# Reading an antibody interface with a glycolipid transfer domain protein

The target was a glycolipid transfer protein domain-containing protein from Aegilops tauschii subsp. strangulata, possibly just one domain of it. The site was a loop and its neighbouring helices, mixing arginines with hydrophobic side chains.

Target sequence: MLEDIGKLPSVDSTITKARAVTVFLYAHTRVLSLMREFLGKDLVRSGITRFATAYLNLESMLDNKKQLQKLFRSDQLDEMGYLKKAKGSEANKTVRSEFFWRGVDIAVKFFEPL

Starting antibody Fv: VH: QVQLQQSRAELARPGASVKMSCKASGYDFTLYEIQWVKQRPGQALEWIGYIFARIGITKNNQKFKDKATLTADKSSSTAYMQLSSLTSDDSAVYYCARLEILDAYWGQGTTLTVSS VL: DIVLTQSPAILSVTPGDSVSLSCRASQSVNDRLHWYQQRSHESPRLLITYASILASGIPSRFSGNGSGTDFTLNINSVETEDFGMYFCQQSGSWPLTFGGGTKLEIK

HC and LC mark the binder's heavy and light chains, each numbered sequentially, and unprefixed residues belong to the target. All structures and binding effects here were computed, not measured.

## Step 1: HC E100D

HC E100, in CDR-H3, lay against R45 and formed a salt bridge with it. With aspartate there, the complex was predicted to be more stable, and this became the working design. The shorter acid only grazed R45, S46, G47 and I48, so the contacts did not explain the gain.

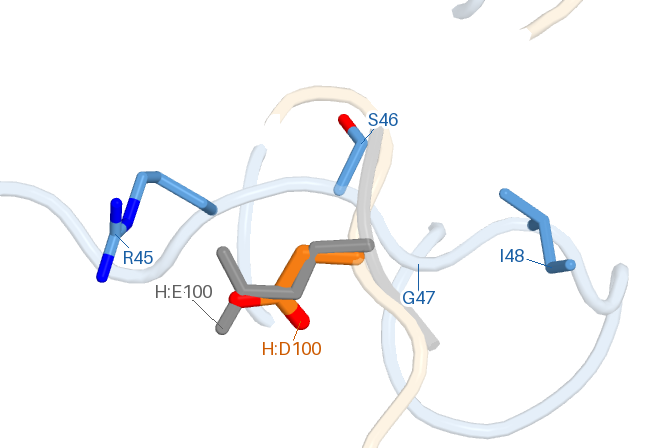
HC E100D, with the old side chain gray, the new one orange, and target residues R45 to I48 blue. Here and below, any dashes link polar atoms that lie close in one sampled model; the discussion ignores those that don't recur across predictions.

## Step 2: LC D31Q

LC D31, in CDR-L1, formed a salt bridge with R19. Against the working design, the variant was predicted to bind more weakly. Glutamine found no lasting contact, and LC W94 lost hold of E3. The missing charge pair was the likely cause.

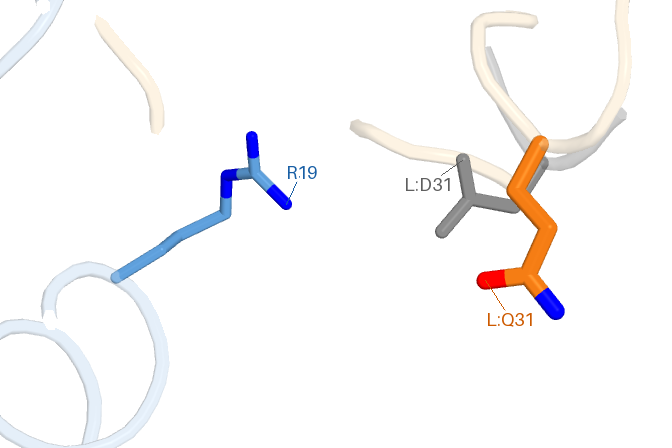
LC D31Q beside R19.

## Step 3: LC S93E

LC S93, in CDR-L3, had no consistent target contact. The computed effect of glutamate was roughly neutral, and it was not kept. It brushed K7 and R50, probably too loosely to benefit from their charge.

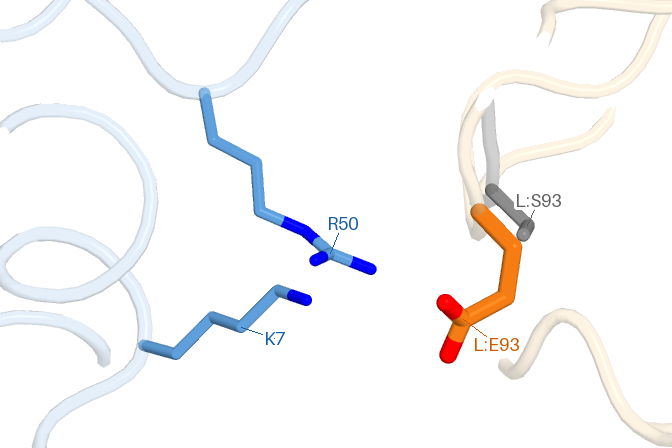
LC S93E with K7 and R50.

## Step 4: HC Y32K/D103Q

HC Y32, in CDR-H1, touched V44 and hydrogen-bonded to the R45 backbone, while HC D103, in CDR-H3, paired with the R45 charge. The variant was a far weaker binder in the prediction, with no reliable pose. Adding a cation and removing an acid near an arginine could have been repulsive, but neither substitution was isolated.

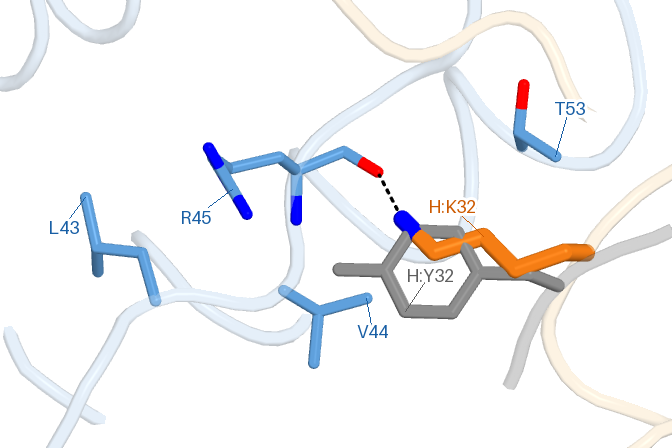
HC Y32K with L43, V44, R45 and T53.

## Step 5: LC S91T

LC S91, in CDR-L3, hydrogen-bonded to the I48 backbone. Threonine was expected to leave binding about unchanged, so serine stayed. The bond survived and packing on I48 and T49 appeared, perhaps offset by a lost hydrogen bond between LC W94 and E3.

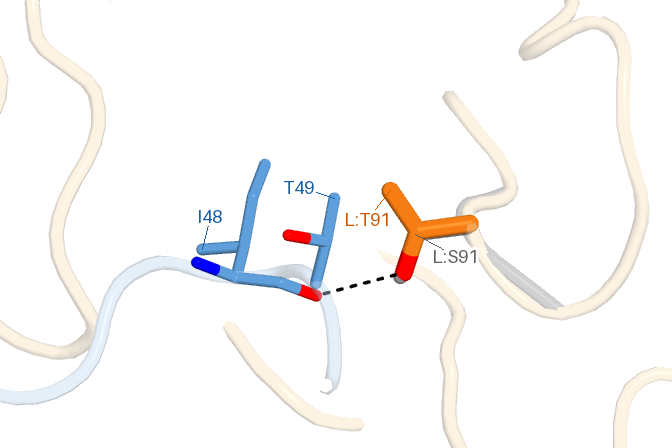
LC S91T with I48 and T49.

## Step 6: HC F52L

HC F52, in CDR-H2, rested on A52 and L56. With leucine, the modelled complex was about as stable, and phenylalanine was retained. Leucine made only glancing contacts, but HC R54 gained packing on L56 and a salt bridge with E59, which may have compensated.

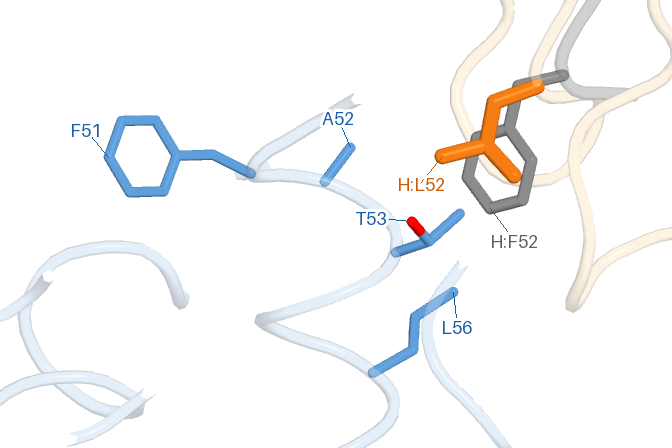
HC F52L with F51, A52, T53 and L56.

## Step 7: HC R54N

HC R54, in CDR-H2, only skimmed L56 and E59. Compared with the working design, the variant's predicted binding was far weaker. No dependable pose emerged, and arginine's faint contacts did not account for so large a drop.

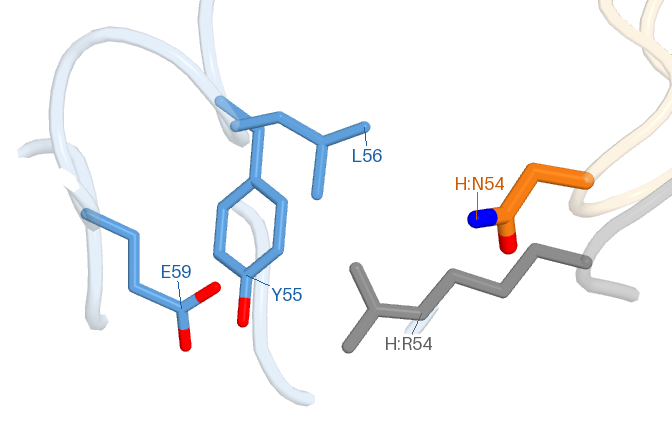
HC R54N with Y55, L56 and E59.

## Step 8: HC Y50Q

HC Y50, in CDR-H2, lightly touched E3 and F51. The computed effect of glutamine was strongly favorable, and it joined the working design. It packed against F51 and hydrogen-bonded to T49, while HC E33 traded its own T49 bond for packing on F51. HC L31 and HC Y32 gained contacts with T53. A slimmer, polar side chain probably let CDR-H1 settle closer.

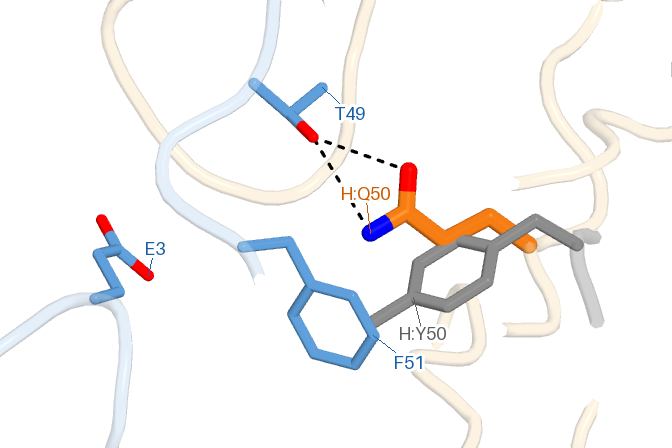
HC Y50Q with E3, T49 and F51.

## Step 9: HC I57W

HC I57, in CDR-H2, leaned on F51. The tryptophan variant was modelled as a weaker binder. The ring held no stable contact, and CDR-H1 lost contacts with V44 and T53, suggesting that the bulk disturbed the fit.

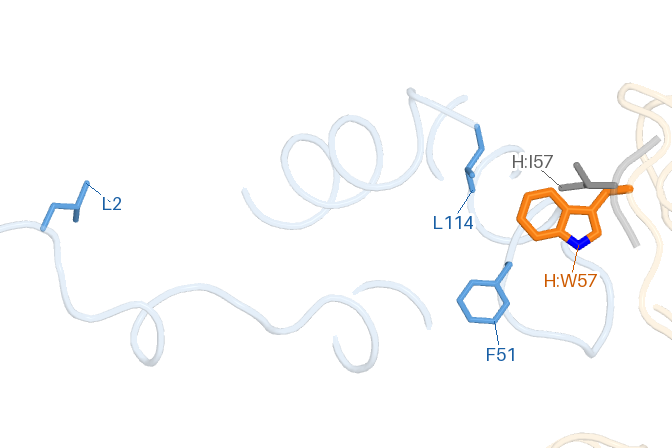
HC I57W with L2, F51 and L114.

## Step 10: HC I55K

HC I55, in CDR-H2, scarcely reached L114. The prediction was that lysine left binding much the same, and it was not adopted here. It packed against L114, but two contacts with I48 disappeared elsewhere, possibly cancelling any benefit.

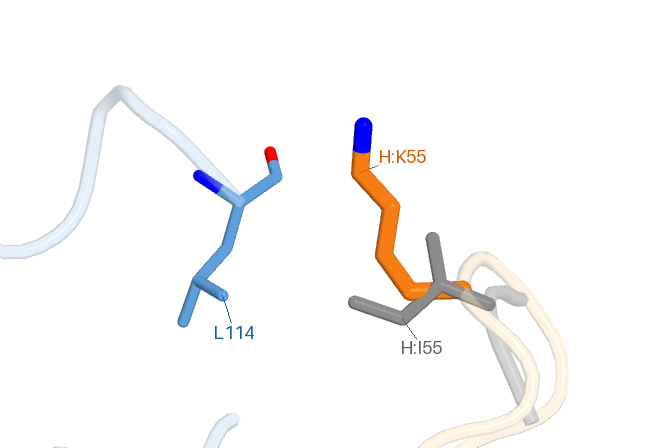
HC I55K beside L114.

## Step 11: HC E33D/LC R32E

HC E33, in CDR-H1, packed on F51 and T53 and hydrogen-bonded to T53 and the backbone of A52 and T53. LC R32, in CDR-L1, bonded to the I48 backbone and sat near the like charges of R19 and R50, touching the latter. With both substitutions, the complex was predicted to be less stable.

LC E32 formed salt bridges with both arginines, but HC D33 kept only a T53 hydrogen bond, and its CDR-H1 neighbours lost contacts. Shortening that acid may have outweighed the better charge pairing, though neither change was tried alone.

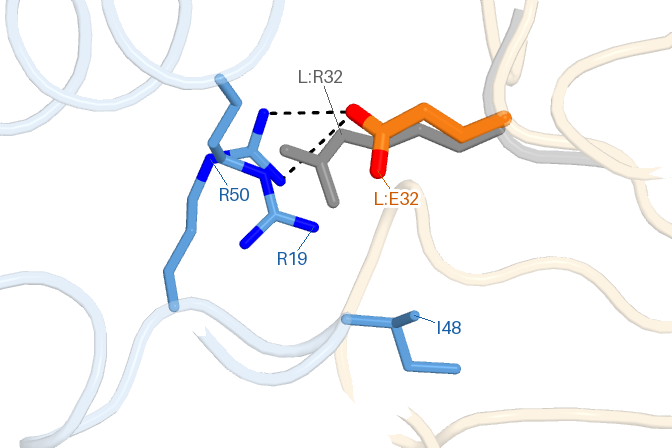
LC R32E with R19, I48 and R50, the old binder laid onto the new pose.

## Step 12: HC D100I

By now, HC D100 formed a salt bridge with R45. Variant and working design were predicted to bind about equally, so aspartate stayed. Isoleucine lay along R45, S46 and G47, and this packing apparently made up for the charge pair.

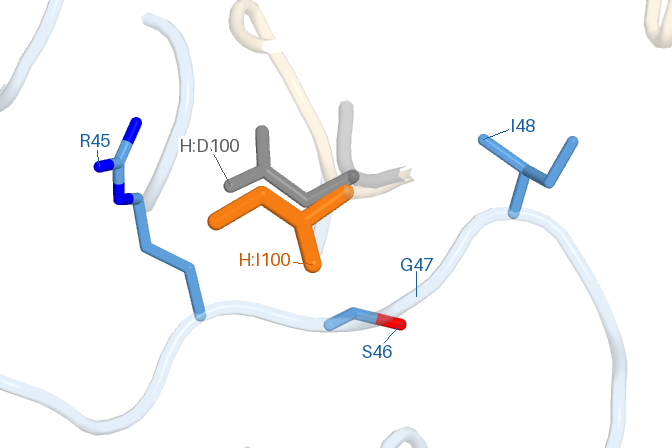
HC D100I with R45 to I48.

## Step 13: HC I55K/I101V

HC I55 grazed L114, while HC I101, in CDR-H3, contacted R19, T22, V23 and S46 and shared a backbone hydrogen bond with S46. The pair's computed effect was favorable, and both were carried forward.

HC K55 packed on L114 and bonded to its backbone, and HC K59 gained a salt bridge with E3. HC V101 retained R19, V23 and the S46 bond. Since lysine alone had been neutral, the smaller valine probably contributed, by itself or together with it.

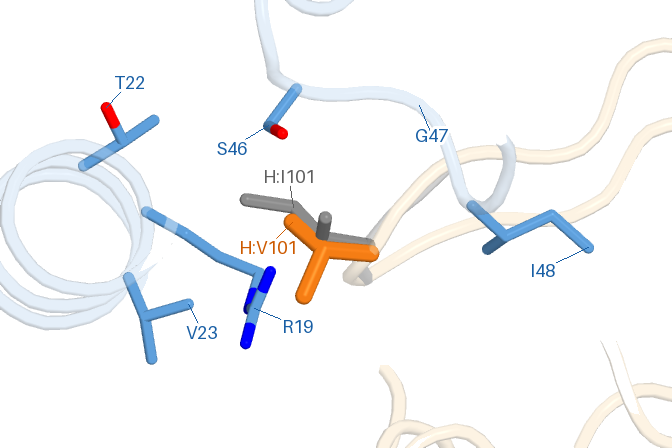
HC I101V with R19, T22, V23 and S46 to I48.

## Step 14: HC D100S/LC D31R

HC D100 paired with R45, and LC D31 with R19. This variant was predicted to be a far weaker binder and could not be placed confidently. Losing both salt bridges and pointing an arginine toward R19 plausibly spoiled the charge match, though each substitution's share was unknown.

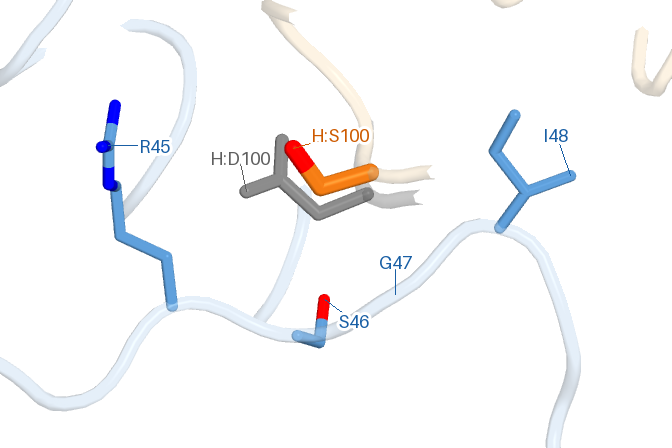
HC D100S with R45 to I48.

## Step 15: HC E33S

HC E33 still held F51, A52 and T53 through packing and hydrogen bonds. Serine was expected to weaken binding greatly. It merely brushed F51 and T53, and neighbouring contacts with both fell away. It was probably too short to replace glutamate's hydrogen bonds.

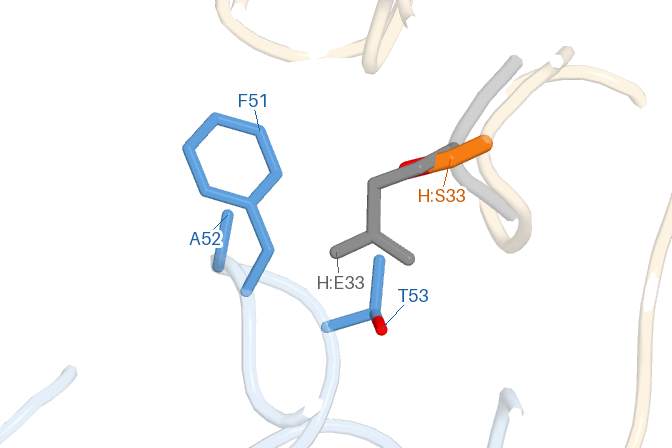
HC E33S with F51, A52 and T53.

## Step 16: HC E33F/LC Y50K

HC E33 made those same contacts, while LC Y50, in CDR-L2, packed on R19 and I48 and hydrogen-bonded to R19 and the G47 backbone. With both replaced, the modelled complex was far less stable and had no trustworthy pose. Phenylalanine lacked glutamate's acceptors and lysine may have repelled R19, so either could have been responsible.

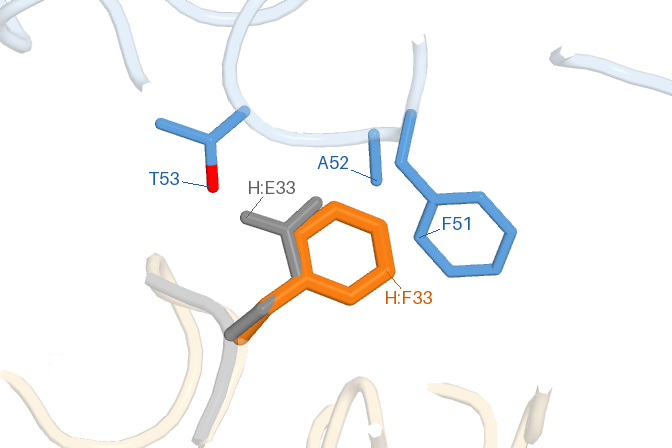
HC E33F with F51, A52 and T53, the variant laid onto the earlier design's pose.

## Step 17: HC D100T

HC D100 was still salt-bridged to R45. Set against the working design, the threonine variant had similar predicted binding and was not kept. It packed on R45, again suggesting that this position did not require a charge.

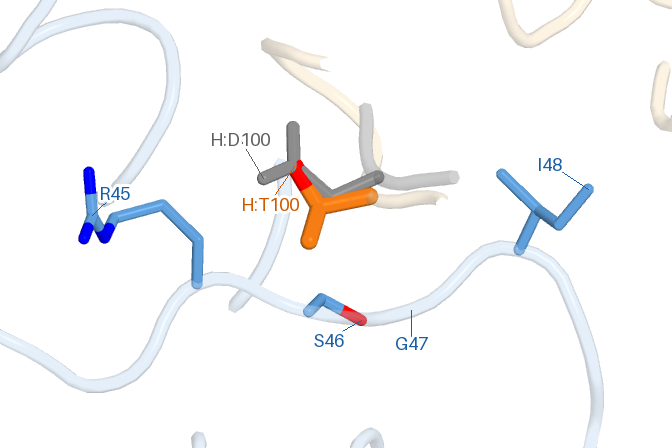
HC D100T with R45 to I48.

## Step 18: HC Y32V

HC Y32 touched V44, R45 and T53 and bonded to the R45 backbone. The computed effect of valine was about neutral, and tyrosine stayed. Valine only grazed T53, but new packing by HC Q50 on T49 and HC F52 on T53 may have compensated.

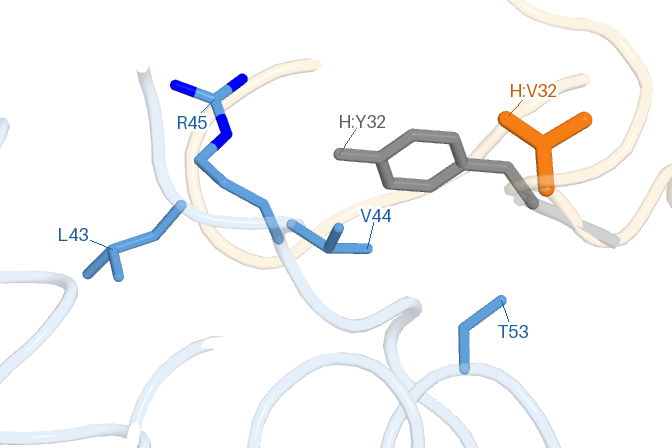
HC Y32V with L43, V44, R45 and T53.

## What this target wants from a binder

The best design carried HC Y50Q/I55K/E100D/I101V. It had a confidently modelled interface and was predicted to bind far better than the start.

Final sequence: VH: QVQLQQSRAELARPGASVKMSCKASGYDFTLYEIQWVKQRPGQALEWIGQIFARKGITKNNQKFKDKATLTADKSSSTAYMQLSSLTSDDSAVYYCARLDVLDAYWGQGTTLTVSS VL: DIVLTQSPAILSVTPGDSVSLSCRASQSVNDRLHWYQQRSHESPRLLITYASILASGIPSRFSGNGSGTDFTLNINSVETEDFGMYFCQQSGSWPLTFGGGTKLEIK

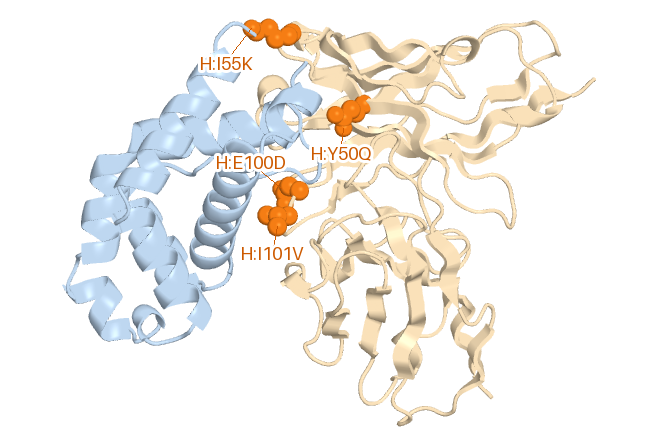
The final complex, with the target pale blue, the binder pale orange and the substituted side chains as orange spheres.

Around T49 to T53, the predictions favored polar side chains with enough reach to hydrogen-bond, namely HC E33 and HC Q50. They favored an acid facing R19 at LC D31, and the best design also kept HC D103 against R45. Compact hydrophobic residues suited HC I57, on F51, and HC V101, on R19 and V23, while LC Y50 covered R19 and I48. HC position 100 was more permissive, accepting aspartate, isoleucine or threonine.

The predictions argued against shortening HC E33, putting tryptophan at HC 57, or swapping HC R54 for asparagine despite its sparse contacts. Double substitutions that brought new positive charge toward R19 or R45 were also strongly disfavored.